The surface this nanobody covers on AQN-3, a carbohydrate-binding protein from pig, is made of strands and adjoining loops, with exposed aromatic and aliphatic side chains and a stretch of backbone open to hydrogen bonding.

Target: AQNKGSDDCGGFLKNYSGWISYYKALTTNCVWTIEMKPGHKIILQILPLNLTCGKEYLEVRDQRAGPDNFLKVCGGTGFVYQSSHNVATVKYSRDSHHPASSFNVYFYGIPQGAKA

Starting nanobody: EVQLLESGGGEVQPGGSLRLSCAASGFTLGYDLMSWYRQAPGKQREWVSTIVVNGDTNYAESVKGRFTISRDNAKNTLYLQMSSLRAEDTAVYYCARLRVEGGNYVAVLEPVWGQGTLVTVKP

The predicted pose of the binder on its target:
């Protein structure tokens, strides 16, 4: 059986790899926390997305980076984000009256010091 | 030099099956994210499915349980097995390579597109 590692809106994900995919956005703010074992870092592959800029966004934060070290996006051909340590968060947010879009993020762990 | 060539499209009855192929040249398939997209007449291109380097897969909600993405690295070919086809699946299907470009900390995924193969599901 497949284990997706997350519920519809947010969750705590400890799988070595997995998908964050959001299809039905009843909730306007969703946070996924990804935690790898110590000694690893997280690669997040944000597939092409077409969120409504100004109304929706996807945000990736490195748990141990400073408060200004994050990626916030609404559209584009896709992005790859690399954390410094073993914990990162992915946040989806939209205005309460705006219909949700969908998005797909694939995550996986690699040893710290390795290159993506 | 880098090329993606789709094949296997055609006309099919509702409930039928087709297998699409995407032959890659100019690069080694299996080191990049590979995707299928589709575009119905008058609509924007939409994501269908992706297979990542380690082989994990994901699908658009509208095709889950009916379509299967796979690849054969020895043949440098990506596949989309489509079953239980519906009229809504009628579209030109495109293969795409999504390659990481630039940057160490944050990088961009750059697509390369094939030419497309038409799938028509008769009413």

Numbering is sequential along each chain and follows no antibody scheme. The binder's CDR2 lies against target Trp19 and Tyr106, while CDR3 runs along target Thr77 to Gln82. All structures and effects on binding are computed, and none has been tested experimentally. Each design is built on and compared with the reference, the best design so far, initially the starting nanobody.

Q: Is the D56G design's predicted binding stronger or weaker?

A: Far weaker. In the reference, CDR2's Asp56 rests against target Tyr106 and hydrogen-bonds to it. Glycine has no side chain to do either, but this design cannot be placed reliably on the target, so the cause is uncertain.

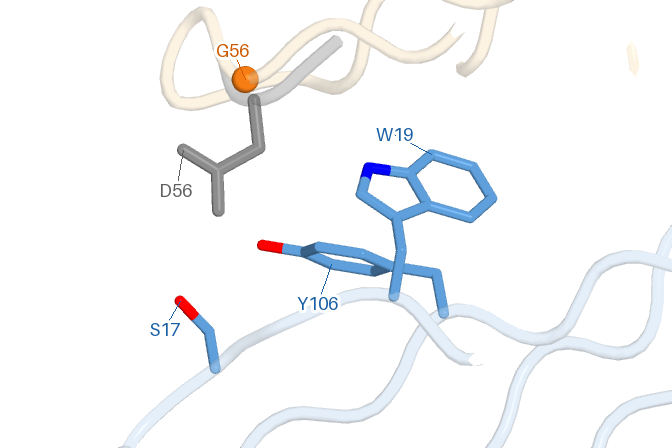
D56G, with the old side chain in gray, the new residue in orange, and target Ser17, Trp19 and Tyr106 in blue. These views use one predicted model apiece and draw its polar contacts as dashes; the description keeps to bonds found in a majority of the models.

Q: Verdict on N54P/N58A?

A: Slightly beneficial, by prediction, and this becomes the reference. In CDR2, Asn54's hydrogen bond to target Tyr106 gives way to proline packing. Ala58 forfeits hydrogen bonds to target Ser21 and Asn104 but sits against target Trp19 and Asn104. Compact nonpolar residues may suit this aromatic patch, though neither swap can be credited alone.

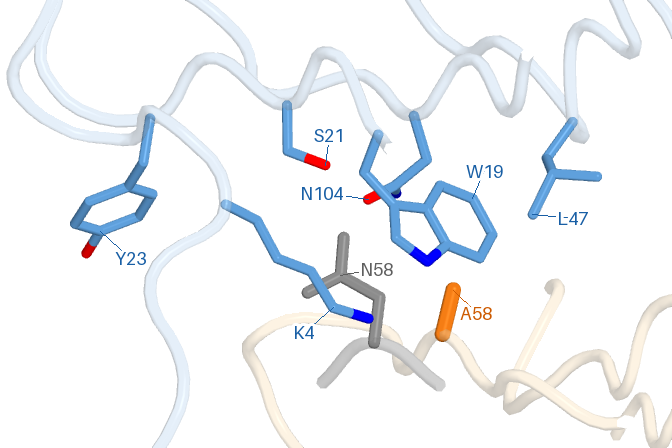
N58A beside target Trp19, Ser21 and Asn104.

Q: Would L109Y tighten or loosen the modeled grip?

A: Loosen it greatly. CDR3's Leu109 nestles against target Gly78, Phe79 and Val80 while its backbone bonds to target Thr77 and Gly78. With tyrosine, no dependable binding arrangement emerges. Perhaps the larger, rigid ring cannot fit where the backbones come so close.

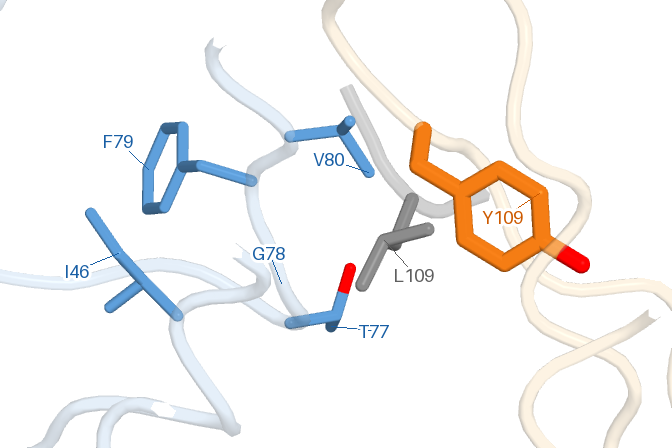
L109Y with target Gly78, Phe79 and Val80.

Q: Is V108R/E110K affinity-enhancing, affinity-reducing or neutral?

A: Affinity-enhancing in prediction, and both CDR3 swaps join the reference. Arg108 lies against target Phe79, as valine did, and Lys110 grazes target Thr77, where glutamate had no lasting contact. Binder Lys64 also gains a hydrogen bond to target Gln2. The more positive charge might help, but the contacts reveal no clear cause.

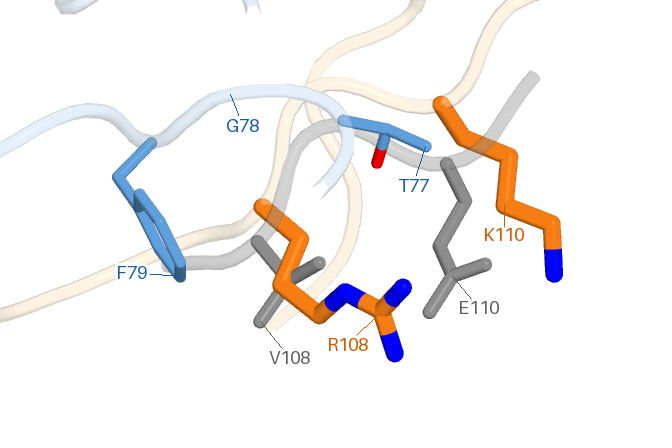
V108R/E110K near target Thr77, Gly78 and Phe79.

Q: What does A107S/L109F do to binding?

A: It is predicted to impair binding severely. Binder Ala107 and Leu109 pair their backbones with target Val80 and Gly78, respectively, and after the swaps no reliable complex is found. Another ring at 109 suggests crowding again, although the serine may contribute.

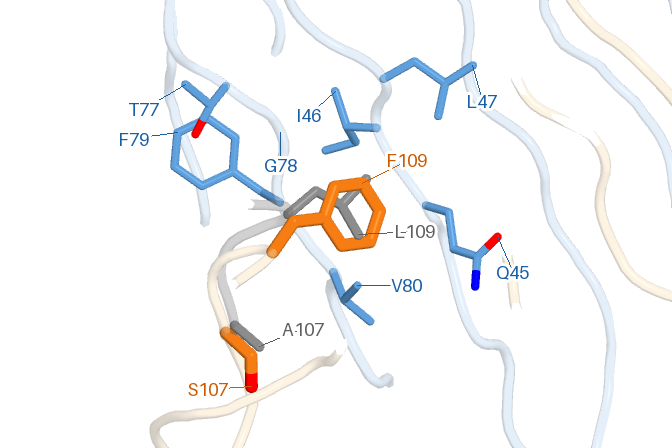
A107S/L109F with target Gly78, Phe79 and Val80.

Q: Stronger or weaker with R108Q?

A: Neither; predicted binding is about equal, and Arg108 stays. Glutamine also leans on target Phe79, which suggests that this contact needs no positive charge.

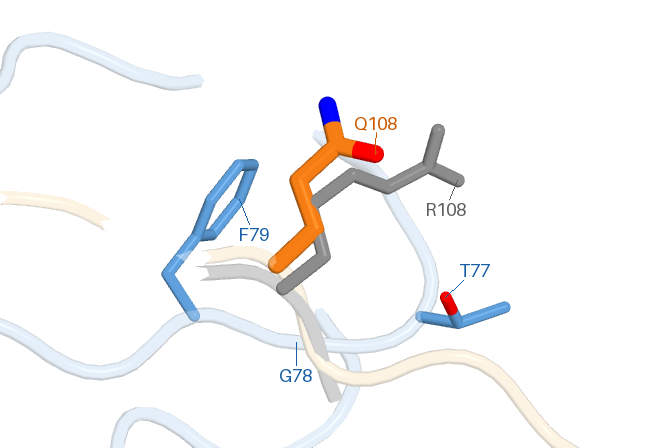
R108Q beside target Thr77, Gly78 and Phe79.

Q: What is the verdict on A58T/A107D?

A: Highly detrimental, as computed. Binder Ala58 touches target Gln2 and Trp19, and binder Ala107 pairs with the backbone of target Val80. The new design has no trustworthy placement. A branched threonine could crowd the first site, or aspartate could bury a charge at the second.

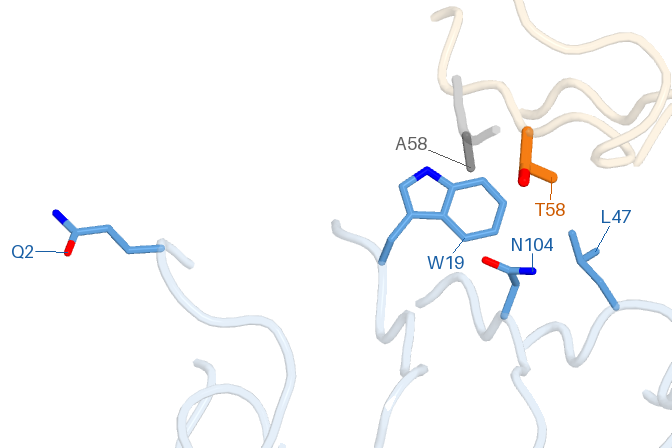
A58T with target Gln2, Trp19, Leu47 and Asn104.

Q: Does Y105G tighten or loosen the predicted grip?

A: It probably loosens it. Glycine keeps this CDR3 position's backbone bond to target Gln82 but loses the ring's contact with target Asn69, and binder Val106 parts from target Leu71. New hydrogen bonds elsewhere apparently fail to compensate.

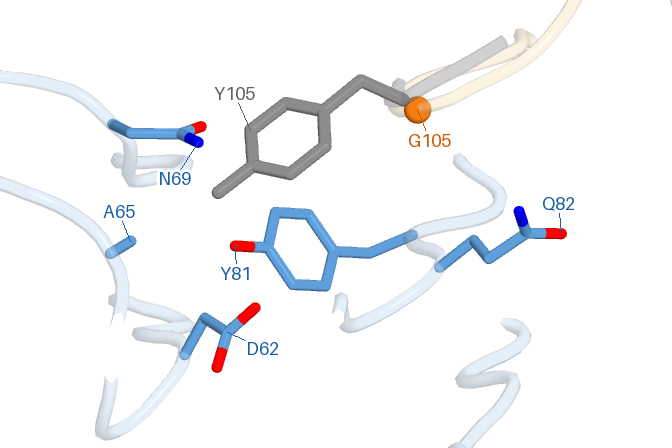
Y105G near target Asn69, Tyr81 and Gln82.

Q: How should we classify T57H/L109Q for affinity?

A: Strongly affinity-reducing, by prediction. In the reference, CDR2's Thr57 bonds through its backbone to target Trp19, and binder Leu109 covers target Gly78 to Val80. The altered binder finds no convincing position. Polar glutamine may be a poor substitute on that nonpolar patch, but histidine's share is unknown.

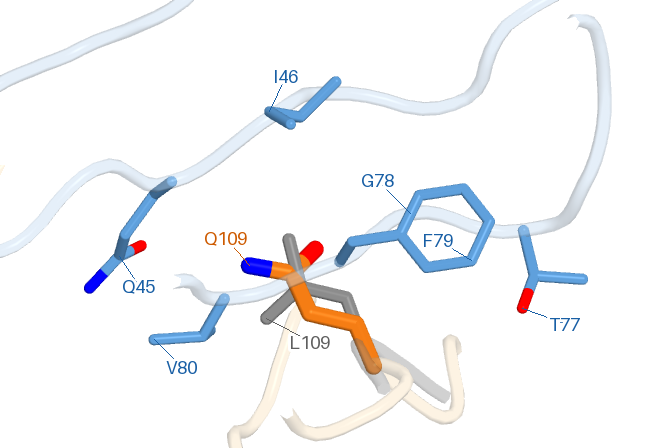
L109Q with target Thr77, Gly78, Phe79 and Val80.

Q: What does D56G do to binding in the current reference?

A: It enhances predicted binding and is carried forward. Binder Asp56's hydrogen bond and packing with target Tyr106 disappear, glycine only brushes target Trp19, and binder Ala58 regains contact with target Asn104. The same swap fares far worse in the starting nanobody, so context matters. Possibly Pro54 now steadies the loop enough to accommodate a flexible glycine, though other positions differ too.

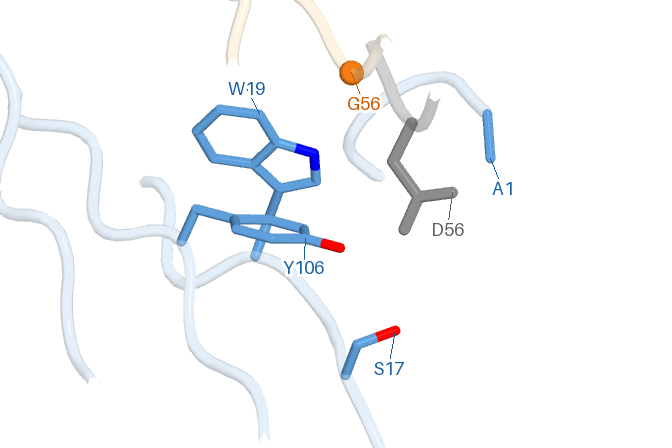
D56G near target Ser17, Trp19 and Tyr106.

Q: Is binding stronger or weaker with the binder swap N104G?

A: Stronger, as modeled, making this the reference. CDR3's Asn104 has a backbone hydrogen bond to target Gln82, which glycine hardly reaches. The contacts do not explain the gain; glycine may simply relax the loop's turn.

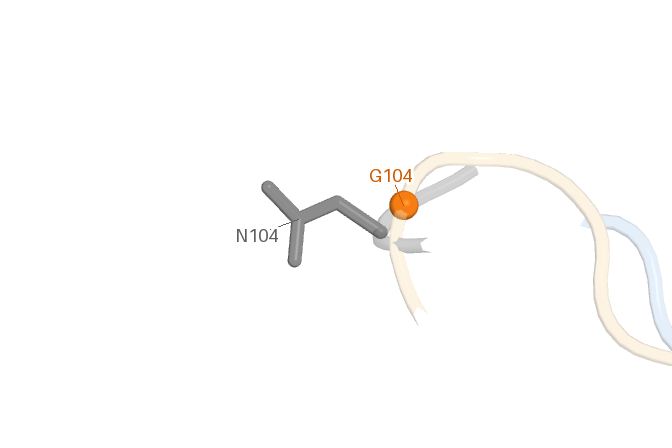
N104G, with no target residue close enough to draw.

Q: Your verdict on D32S?

A: Neutral in prediction, so the reference stands. Neither aspartate nor serine at this CDR1 position keeps in contact with the target, which plausibly explains the indifference.

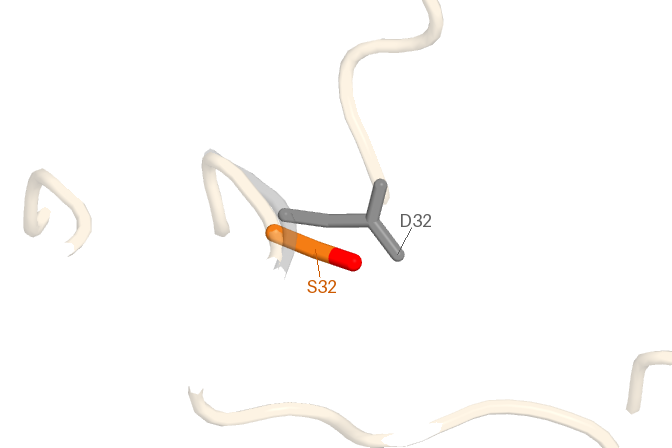
D32S, with no target residue in drawing range.

Q: Would P54T/Y105E tighten or loosen the grip?

A: Loosen it, the prediction says. Binder Thr54 stays against target Tyr106 and adds a hydrogen bond. Binder Glu105 retains the backbone bond to target Gln82, but loses tyrosine's packing with target Asn69, Phe70 and Tyr81 and approaches target Asp62. Lost packing and like-charge repulsion are plausible causes, though the swaps are not separated.

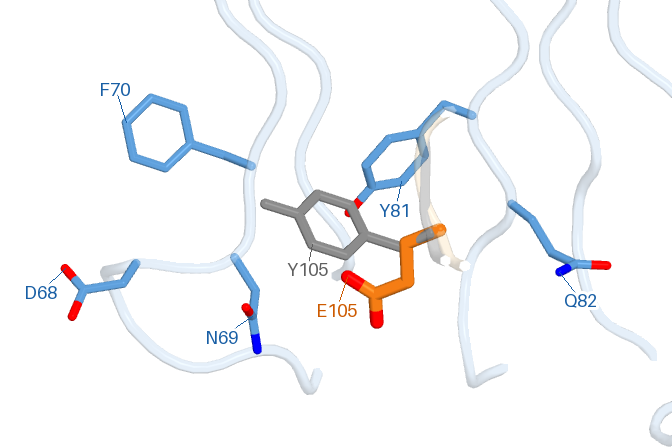
Y105E with target Asn69, Phe70, Tyr81 and Gln82.

Q: Is G103S affinity-enhancing, affinity-reducing or neutral?

A: Neutral, as computed, and it is not kept. This CDR3 position has no persistent target contact with either residue. A new hydrogen bond from binder Tyr105 to target Asn69 brings no evident benefit.

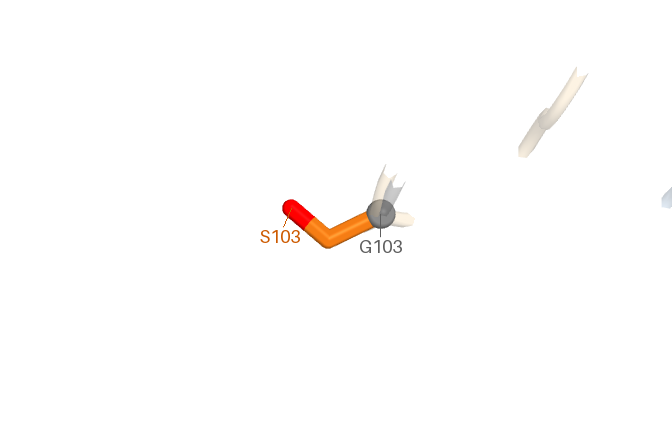
G103S, with no target residue near enough to show.

Q: How does T50M/R108M affect binding?

A: It impairs predicted binding. CDR2's Met50 still meets target Leu47, and CDR3's Met108 still meets target Phe79. However, binder Val52 and Pro54 leave target Tyr106, binder Leu33 leaves target Gln45, and the CDR2 backbone bonds to target Ala1. The longer side chain at 50 may displace CDR2, although Met108 cannot be ruled out.

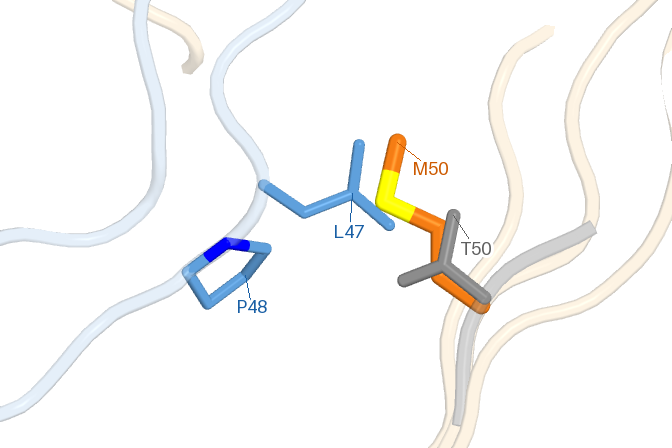
T50M beside target Leu47 and Pro48.

Q: Which word fits P54G/V106I, stronger or weaker?

A: Neither; expected binding is about equal, and the reference stays. Binder Gly54 gives up proline's contact with target Tyr106, while CDR3's Ile106 keeps valine's contact with target Leu71 and also reaches target Tyr81. A loss and a gain may cancel, or both may be small.

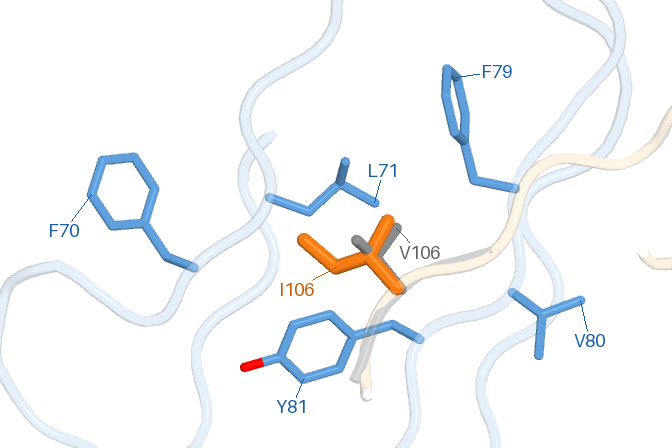
V106I with target Leu71, Val80 and Tyr81.

The best design overall carries N54P/D56G/N58A/N104G/V108R/E110K. It is predicted to bind far better than the start, with a confidently modeled interface.

Its sequence: EVQLLESGGGEVQPGGSLRLSCAASGFTLGYDLMSWYRQAPGKQREWVSTIVVPGGTAYAESVKGRFTISRDNAKNTLYLQMSSLRAEDTAVYYCARLRVEGGGYVARLKPVWGQGTLVTVKP

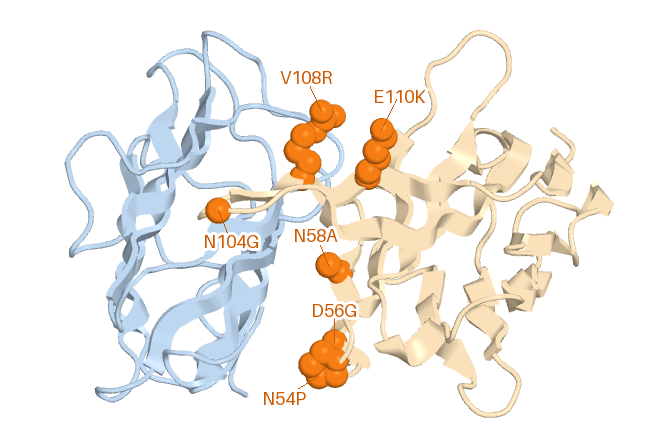
The whole final complex, with the target in pale blue, the binder in pale orange and side chains that differ from the start as orange spheres.

What, then, does this target want? The predictions favor a CDR3 whose backbone at 105, 107 and 109 pairs with target Gln82, Val80 and Gly78. Along that stretch of the binder, they favor an aromatic Tyr105, an aliphatic residue at 106 against target Leu71, a small Ala107 and especially Leu109. Arginine or glutamine serves at binder 108, against target Phe79.

In CDR2, they favor compact residues: Thr50 against target Leu47, and Val52, Pro54 and Ala58 over target Trp19 and Tyr106. Glycine is favored at binder 104, and at 56 only with earlier swaps in place.

The predictions argue against tyrosine at binder 109 and, less firmly, against removing the ring at 105. Phenylalanine or glutamine at 109, polar residues at 107 and added bulk at 50 or 58 also look best avoided, though that evidence comes only from paired swaps.